Target, a PIG-L family deacetylase from a Poribacteria bacterium: MPVNKLMIVAHPDDETLFGGGELIKHRGEYKVVALDYGNHLMRHKEFICAMELLGVKKWEHWDGEPYKSSTAYNESILIPRIEKVLNEEDWDKVVTHNQGGEYGHYRHISIHNVMARLCPEKLWVFDTCMNSPLDPNIKDRKSEVLEGCYPTQKQVLRWFKWDYERIIKYQQQSKNRPIT

Starting design, a 68-residue minibinder: GPEADVARVAYIFENQPLNVPEYENLVRRLEVLLAQLDPLSDTGIFADTLYFVVRDRLRQARERVARQ

Backbone model:
Amino acid sequence: MPVNKLMIVAHPDDETLFGGGELIKHRGEYKVVALDYGNHLMRHKEFICAMELLGVKKWEHWDGEPYKSSTAYNESILIPRIEKVLNEEDWDKVVTHNQGGEYGHYRHISIHNVMARLCPEKLWVFDTCMNSPLDPNIKDRKSEVLEGCYPTQKQVLRWFKWDYERIIKYQQQSKNRPIT
Amino acid sequence: GPEADVARVAYIFENQPLNVPEYENLVRRLEVLLAQLDPLSDTGIFADTLYFVVRDRLRQARERVARQ
């Protein structure tokens, strides 16, 4: 299968926690980019583990920005880096963090804002609504990746329900149309 | 330590408080936990991400109390 879909996330584990079902159902179709902790030895090894288990053959793991992770990204720095990835292919679908950043993380929100500006027509976002249960076999595989690859994130991951996942089309706010 | 406190509060949250006094107690526990987390520290495996998660759960618990 060609790699024709793109997922961009802030942190190693986000791709599996919020999009693991999508990556499993569309195995081999996604490029995955994680923006933070690419130079952090353990977090990088965990990301590689997840990419291998999920069968993601194209990925990037960036070093993040010089700001601490508790601050938003500098969008003027982020925009050209994301543009380069967006321009690599004519992507069929692009998936990222939602407008609220799932739980308000400033860096999730920064990625959303940049992506909504650069590619609103192809954009899909993680939805945290607990009304879309995963197929049990897919949930089991997602859980295997989270538990097997991300042991350093266990105390964070336990605050989330792993058996629901929803990815929805970004709804660009329409301008008012004149009535003739 | 902070890791053990995280586990205790997460367990309470996971087991859904049943009434308003239980949510009020959860609010207090989340406030204490949030005060221990340092969102500016990049030394921990989970410190900055956990700060935002705990802050969001505190917001949710406070909303539940306010709907009383």

The site on the target combined helical residues, including Tyr106, Gln155, Val156 and Trp159, with loop residues such as Lys68 to Ser70 and Tyr103 to His105. The binder faced it with three helices and a connecting loop. All structures and binding effects described here were computed, and none was measured experimentally.

## Variant 1: L50D

L50D was disfavored by the calculation. Leu50, in binder helix 3, had rested against target Trp159. The aspartate hydrogen-bonded to that tryptophan instead, while binder Leu30 and Leu33 lost touch with it. One hydrogen bond probably could not repay placing a charge in hydrophobic surroundings.

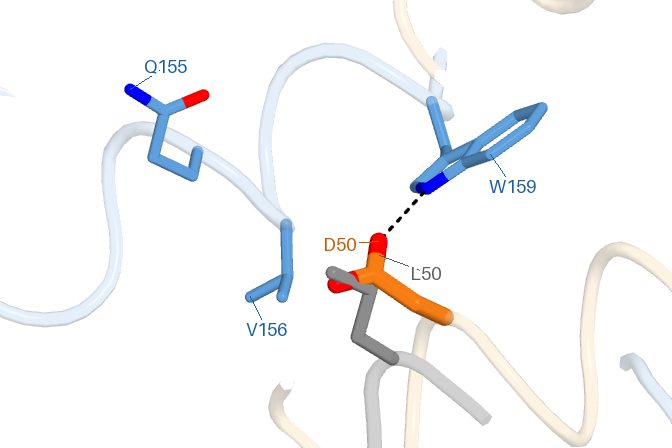
L50D beside target Gln155, Val156 and Trp159, with the old side chain gray, the new one orange and target residues blue. These views use one predicted model apiece and draw its polar contacts as dashes; the text goes by what most predictions agree on, which may be fewer bonds.

## Variant 2: V6N and R57A

With V6N and R57A, the binder ranked worse. Val6 in helix 1 and Arg57 in helix 3 had both contacted target Trp159, the arginine also hydrogen-bonding to its backbone. The variant could not be placed reliably, and either loss may have been responsible.

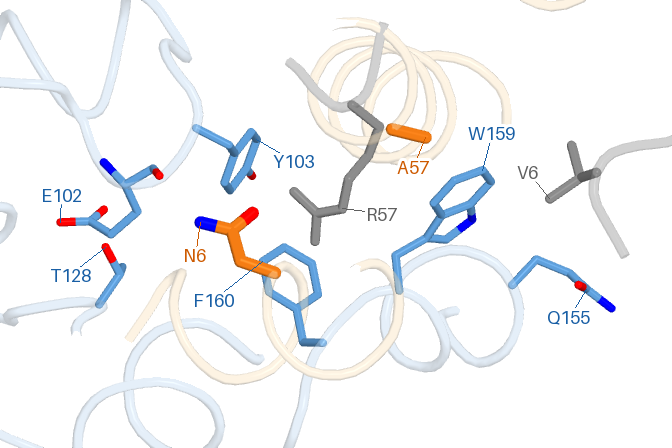
V6N and R57A laid onto the earlier pose, near target Tyr103, Gln155, Trp159 and Phe160.

## Variant 3: A10G and E14M

A10G with E14M left the ranking essentially unchanged, and neither was kept. In binder helix 1, Ala10 had sat against target Arg158 and Trp159, whereas glycine only grazed Trp159. Glu14 had been marginal to the interface, and methionine found no lasting partner.

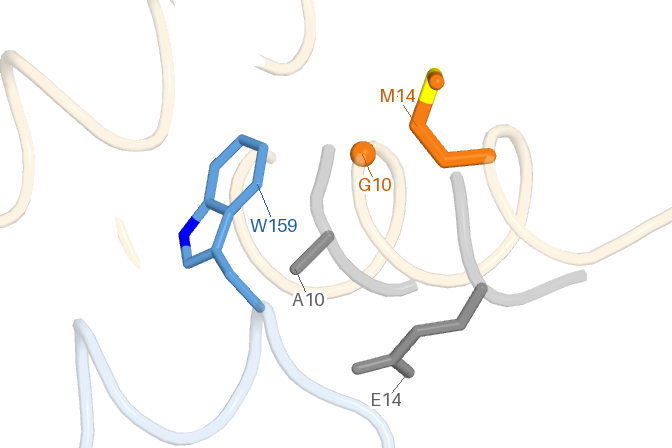
A10G and E14M near target Trp159, with the old binder laid onto the new pose.

## Variant 4: F52L and V53F

The predicted effect of F52L with V53F was strongly negative. In binder helix 3, Phe52 had nestled among target Ser70, Tyr103, His105 and Tyr106, and Val53 against Tyr103, Trp159 and Phe160. No dependable binding mode emerged. Removing one ring may have left a gap, or adding the other may have caused crowding.

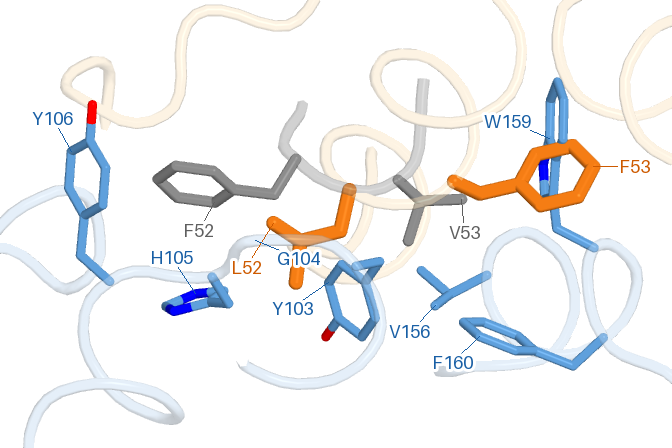
F52L and V53F laid onto the earlier pose, beside target Tyr103 to Tyr106, Trp159 and Phe160.

## Variant 5: E22D and S41T

The variant carrying E22D and S41T was predicted to bind more tightly and became the working design. Binder loop position 22 stayed clear of the target. In helix 2, Ser41 had only brushed target Lys68, whereas threonine lay against target Ser70 and hydrogen-bonded to it. The binder also moved: Glu14 gained hydrogen bonds to target Gln155 and Trp159, while Val6, Leu30 and Leu33 left Trp159. The gain therefore could not be assigned to one contact.

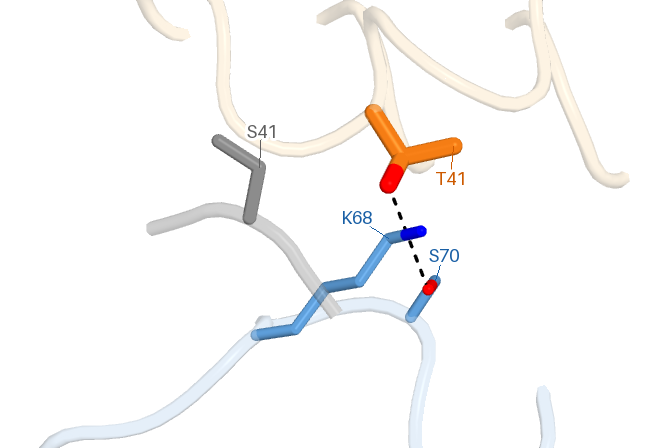
S41T beside target Lys68 and Ser70, with the old binder laid onto the new pose.

## Variant 6: F52M and R55V

F52M together with R55V ranked far worse. Binder Phe52 had contacted target Ser70 and the stretch from Tyr103 to Tyr106, and Arg55, one helical turn along, had leaned on Tyr106 and hydrogen-bonded to it. The variant's placement was uncertain. Methionine lacks a flat ring and valine lacks arginine's reach and donors, so either could have mattered.

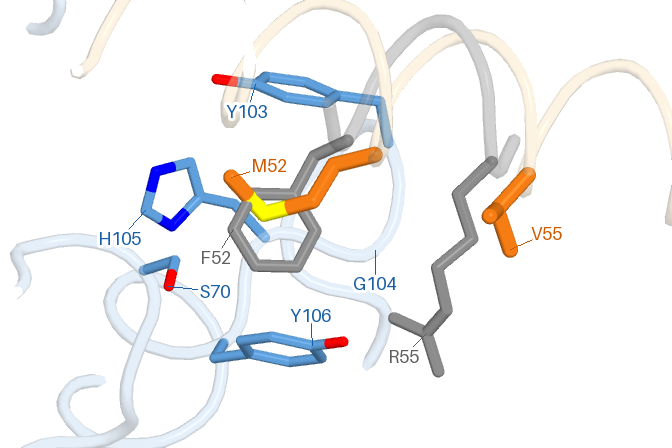
F52M and R55V with target Ser70 and Tyr103 to Tyr106.

## Variant 7: V53L

V53L made no appreciable difference to the calculation and was not retained. Leucine kept the valine's contacts with target Tyr103, Trp159 and Phe160, although binder Glu14 lost its hydrogen bond to target Gln155. This aromatic patch apparently accepted a slightly larger aliphatic group without rewarding it.

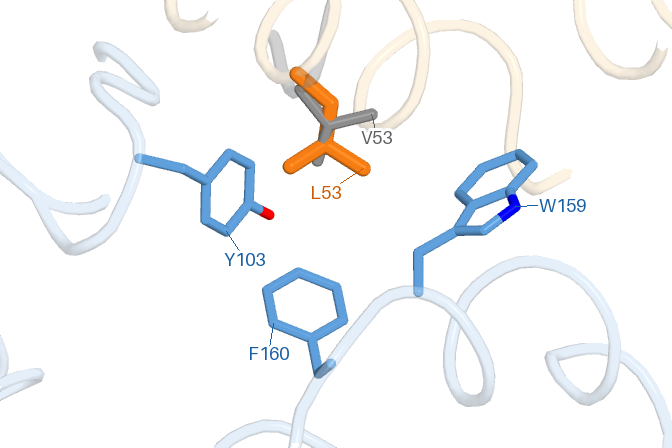
V53L against target Tyr103, Trp159 and Phe160.

## Variant 8: D42E

The modelled interface deteriorated with D42E. Asp42, in the binder loop before helix 3, had touched target Lys68 and hydrogen-bonded to both the backbone and side chain of target Ser69. Glutamate kept only the lysine contact. The charge was the same, so the extra methylene probably carried the carboxylate out of position.

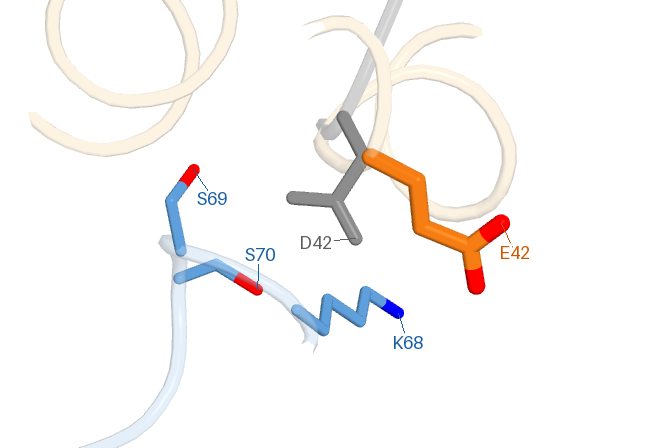
D42E beside target Lys68, Ser69 and Ser70.

## Variant 9: L50M and F52H

Combining L50M with F52H was heavily disfavored by the calculation. Both lay in binder helix 3, where Leu50 had met target Trp159 and Phe52 the region around target His105. No trustworthy complex was obtained. Histidine's smaller, more polar ring may have fitted poorly, but the methionine could also have contributed.

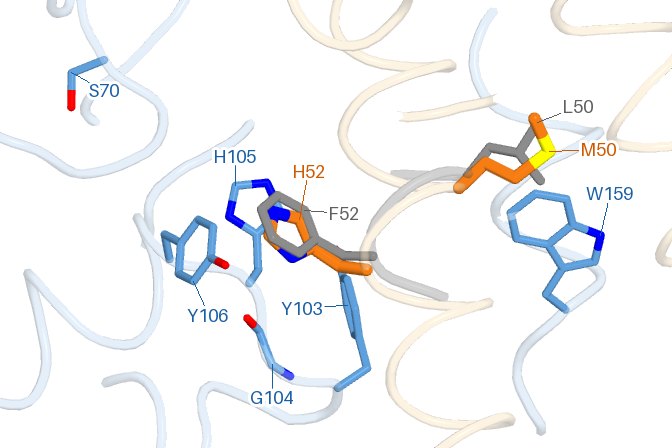
L50M and F52H with target Ser70, Tyr103 to Tyr106 and Trp159.

## Variant 10: F46Y and F52N

F46Y with F52N gave a binder predicted to bind much more weakly. Phe46, at the start of helix 3, had lain against target Val156 and now carried a hydroxyl, while position 52 traded its ring for a small amide. The binding mode was unresolved. Suspicion fell increasingly on the loss of Phe52, although it had never been replaced alone.

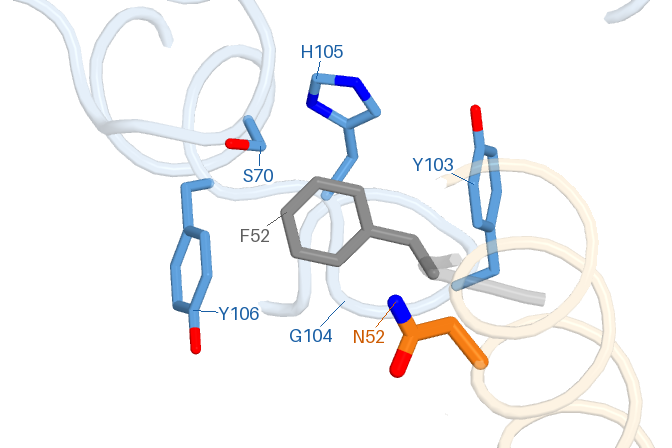
F52N with target Ser70 and Tyr103 to Tyr106.

## Variant 11: D48M

D48M had a negative predicted effect. Asp48 in binder helix 3 had touched target Ser69 and hydrogen-bonded to target His105, which methionine merely skimmed. Binder Thr41 also lost target Ser70, and Asp42 lost its packing against Lys68. New contacts from binder Ile45 and Phe46 did not make up the difference, suggesting that this polar patch needed a hydrogen-bonding partner.

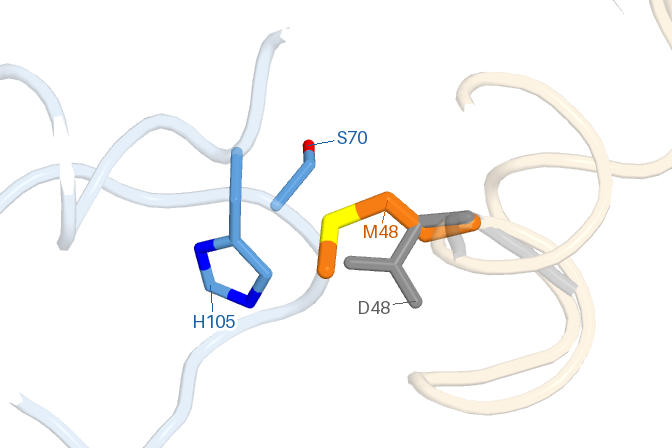
D48M near target Ser70 and His105, with the old binder laid onto the new pose.

## Variant 12: Y11D

Y11D ranked better and was carried forward. Tyr11 in binder helix 1 had made no persistent target contact, but aspartate accepted a hydrogen bond from target Gln155, replacing the one from binder Glu14. Binder Asp42 gained hydrogen bonds to target Ser70 as Thr41 lost its own. The short carboxylate plausibly suited the glutamine amide, though the benefit may have come partly from these rearrangements.

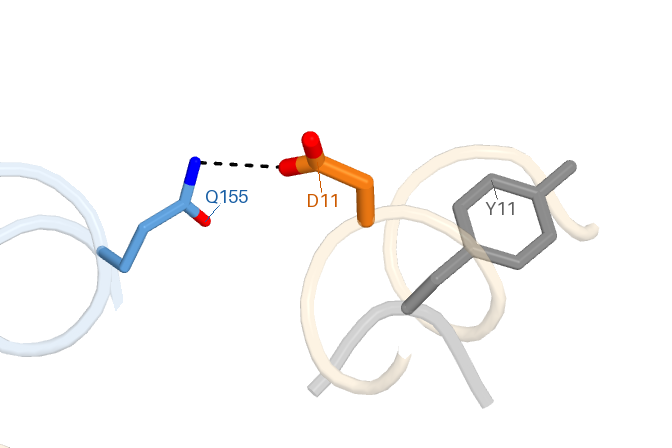
Y11D beside target Gln155.

## Variant 13: P2L and T49S

The calculation favored P2L with T49S, and both entered the working design. Binder position 2, at the start of helix 1, engaged the target neither before nor after. In helix 3, Ser49 kept the threonine's contact with target Val156 but lost Tyr103. Binder Val6 meanwhile settled against target Gln155 and Trp159. The contacts did not reveal which substitution helped.

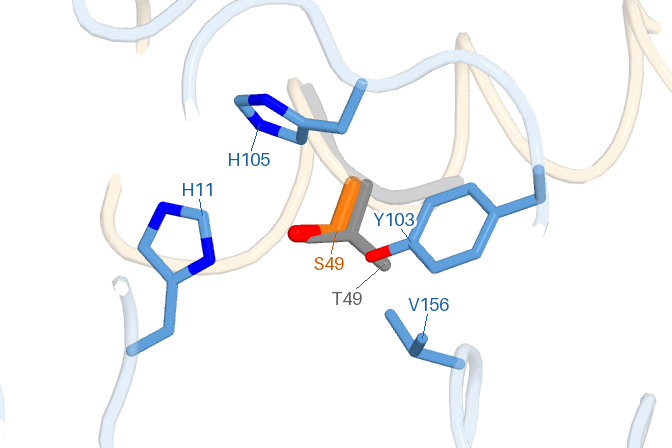
T49S among target His11, Tyr103, His105 and Val156.

## Variant 14: S49T and F52H

With S49T and F52H, the modelled interface deteriorated sharply. Binder Ser49 had touched target Val156, and Phe52 had still occupied its place by target Tyr103 to Tyr106; the variant had no reliable orientation. Because threonine at position 49 had supported well-defined complexes earlier, F52H was the likelier cause.

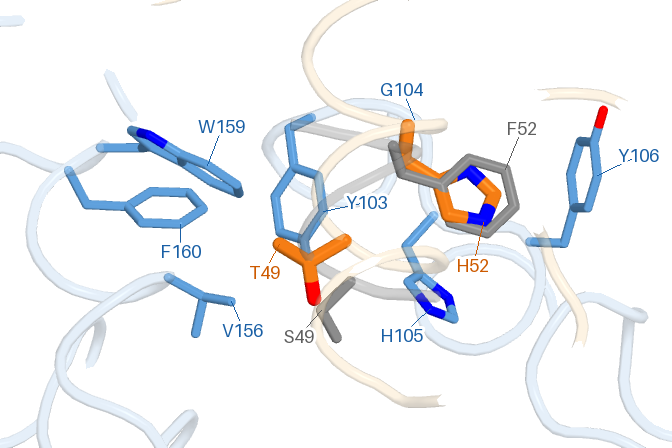
S49T and F52H with target Tyr103 to Tyr106, Val156, Trp159 and Phe160.

## Variant 15: F13W and G44V

The modelled interface improved with F13W and G44V, and the pair was kept. Phe13 in binder helix 1 had scarcely reached target Trp159, whereas the larger indole made full contact. Gly44 in the loop had grazed target Tyr37, and valine had no steady partner, but neighboring binder Ile45 gained target Met42 and Asp48 gained a hydrogen bond to Tyr37. Added aromatic packing, a reshaped loop or both could have explained the result.

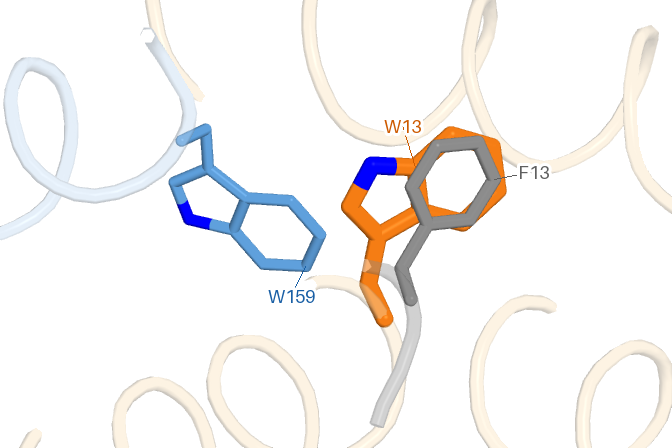
F13W beside target Trp159.

## Variant 16: L33E and I45Q

L33E with I45Q ranked much worse. Leu33 in binder helix 2 had been at the fringe of target Trp159, and glutamate made no lasting contact. Ile45 in the loop had fitted against target His40, Met42, Arg43 and Thr152, with a backbone hydrogen bond to Gln153. Glutamine hydrogen-bonded to His40 and Arg43, but the binder repositioned and its Val6 left target Gln155 and Trp159. A lost hydrophobic anchor was a plausible cause, as was the new charge at position 33.

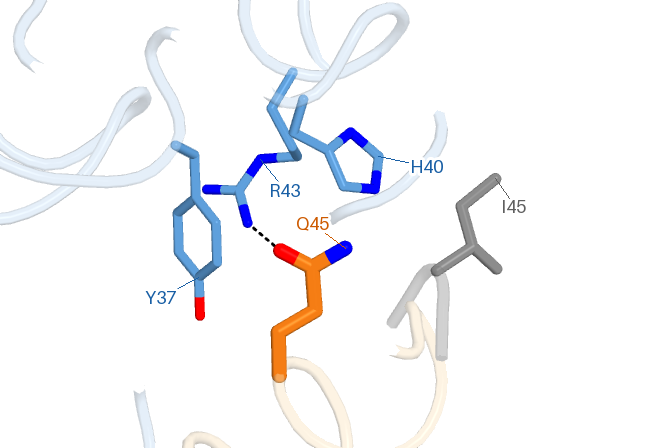
I45Q near target Tyr37, His40 and Arg43, with the old binder laid onto the new pose.

## Variant 17: E3D and A10G

The E3D and A10G variant was predicted to bind more weakly. Both substitutions shortened helix 1 side chains: binder Asp3 hardly reached target Gln155, and Gly10 largely withdrew from target Arg158 and Trp159. Binder Val6 lost Trp159 too. Since A10G had been tolerated alongside E14M, the penalty may have reflected E3D or the changed background.

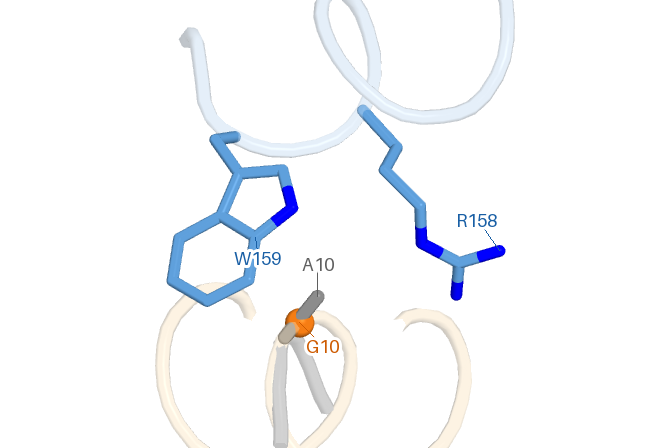
A10G beside target Arg158 and Trp159.

## Variant 18: E14M and F46N

E14M with F46N ranked about level with the working design and was not adopted. Binder Glu14 had by now formed a salt bridge with target Lys161; methionine instead lay against Trp159, Phe160 and Lys161. Binder position 46 exchanged its contact with target Gln155 for one with Val156 and hydrogen bonds to Gln153 and the Thr152 backbone. Gains and losses apparently balanced.

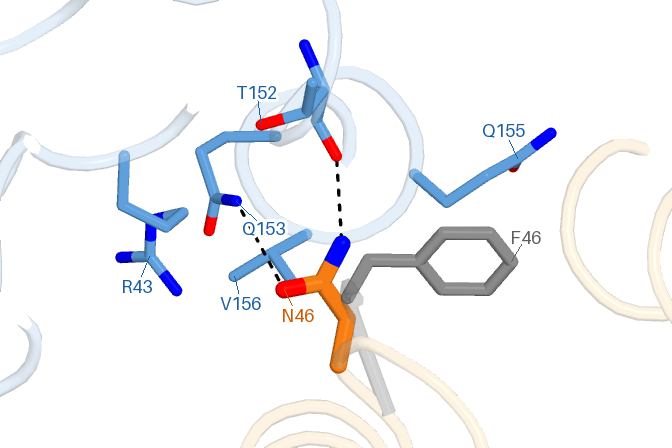
F46N among target Arg43, Thr152, Gln153, Gln155 and Val156.

## The final design and the target's preferences

The best design was variant 15, carrying P2L, Y11D, F13W, E22D, S41T, G44V and T49S. It ranked far better than the start, and its interface was predicted with confidence.

Final sequence: GLEADVARVADIWENQPLNVPDYENLVRRLEVLLAQLDPLTDTVIFADSLYFVVRDRLRQARERVARQ

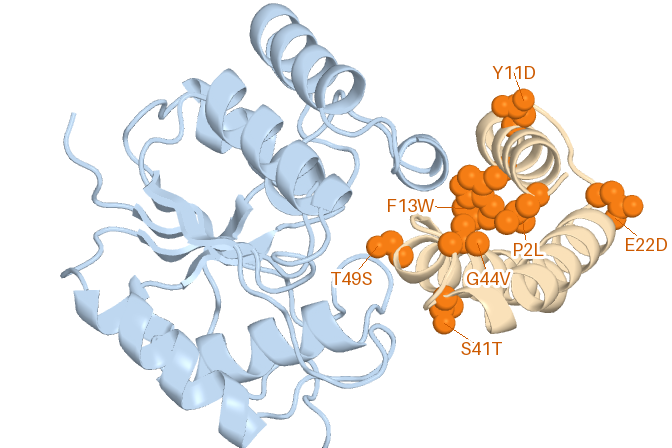
The final complex, with the target pale blue, the binder pale orange and side chains that differ from the start as orange spheres.

The predictions favored a largely hydrophobic surround for target Trp159, built from binder Val6, Val9, Ala10, Trp13, Leu30, Leu50, Val53 and Val54, with Arg57 bonding to the tryptophan's backbone. Valine or leucine served at position 53. They also favored keeping binder Phe52 against target Tyr103, His105 and Tyr106, with Arg55 alongside, and Ile45 as a nonpolar anchor near target Met42, although these were only ever changed in pairs.

At the polar edge, the calculation preferred aspartate at binder positions 42 and 48, facing target Ser69 and His105. Aspartate also outranked tyrosine at position 11, though its bond to target Gln155 did not persist in the final model. Positions 14 and 46 appeared more permissive. The changes to avoid, on these predictions, were a carboxylate at position 50, a longer acid at 42, a nonpolar side chain at 48 and, above all, replacement of Phe52, which accompanied a large predicted loss every time.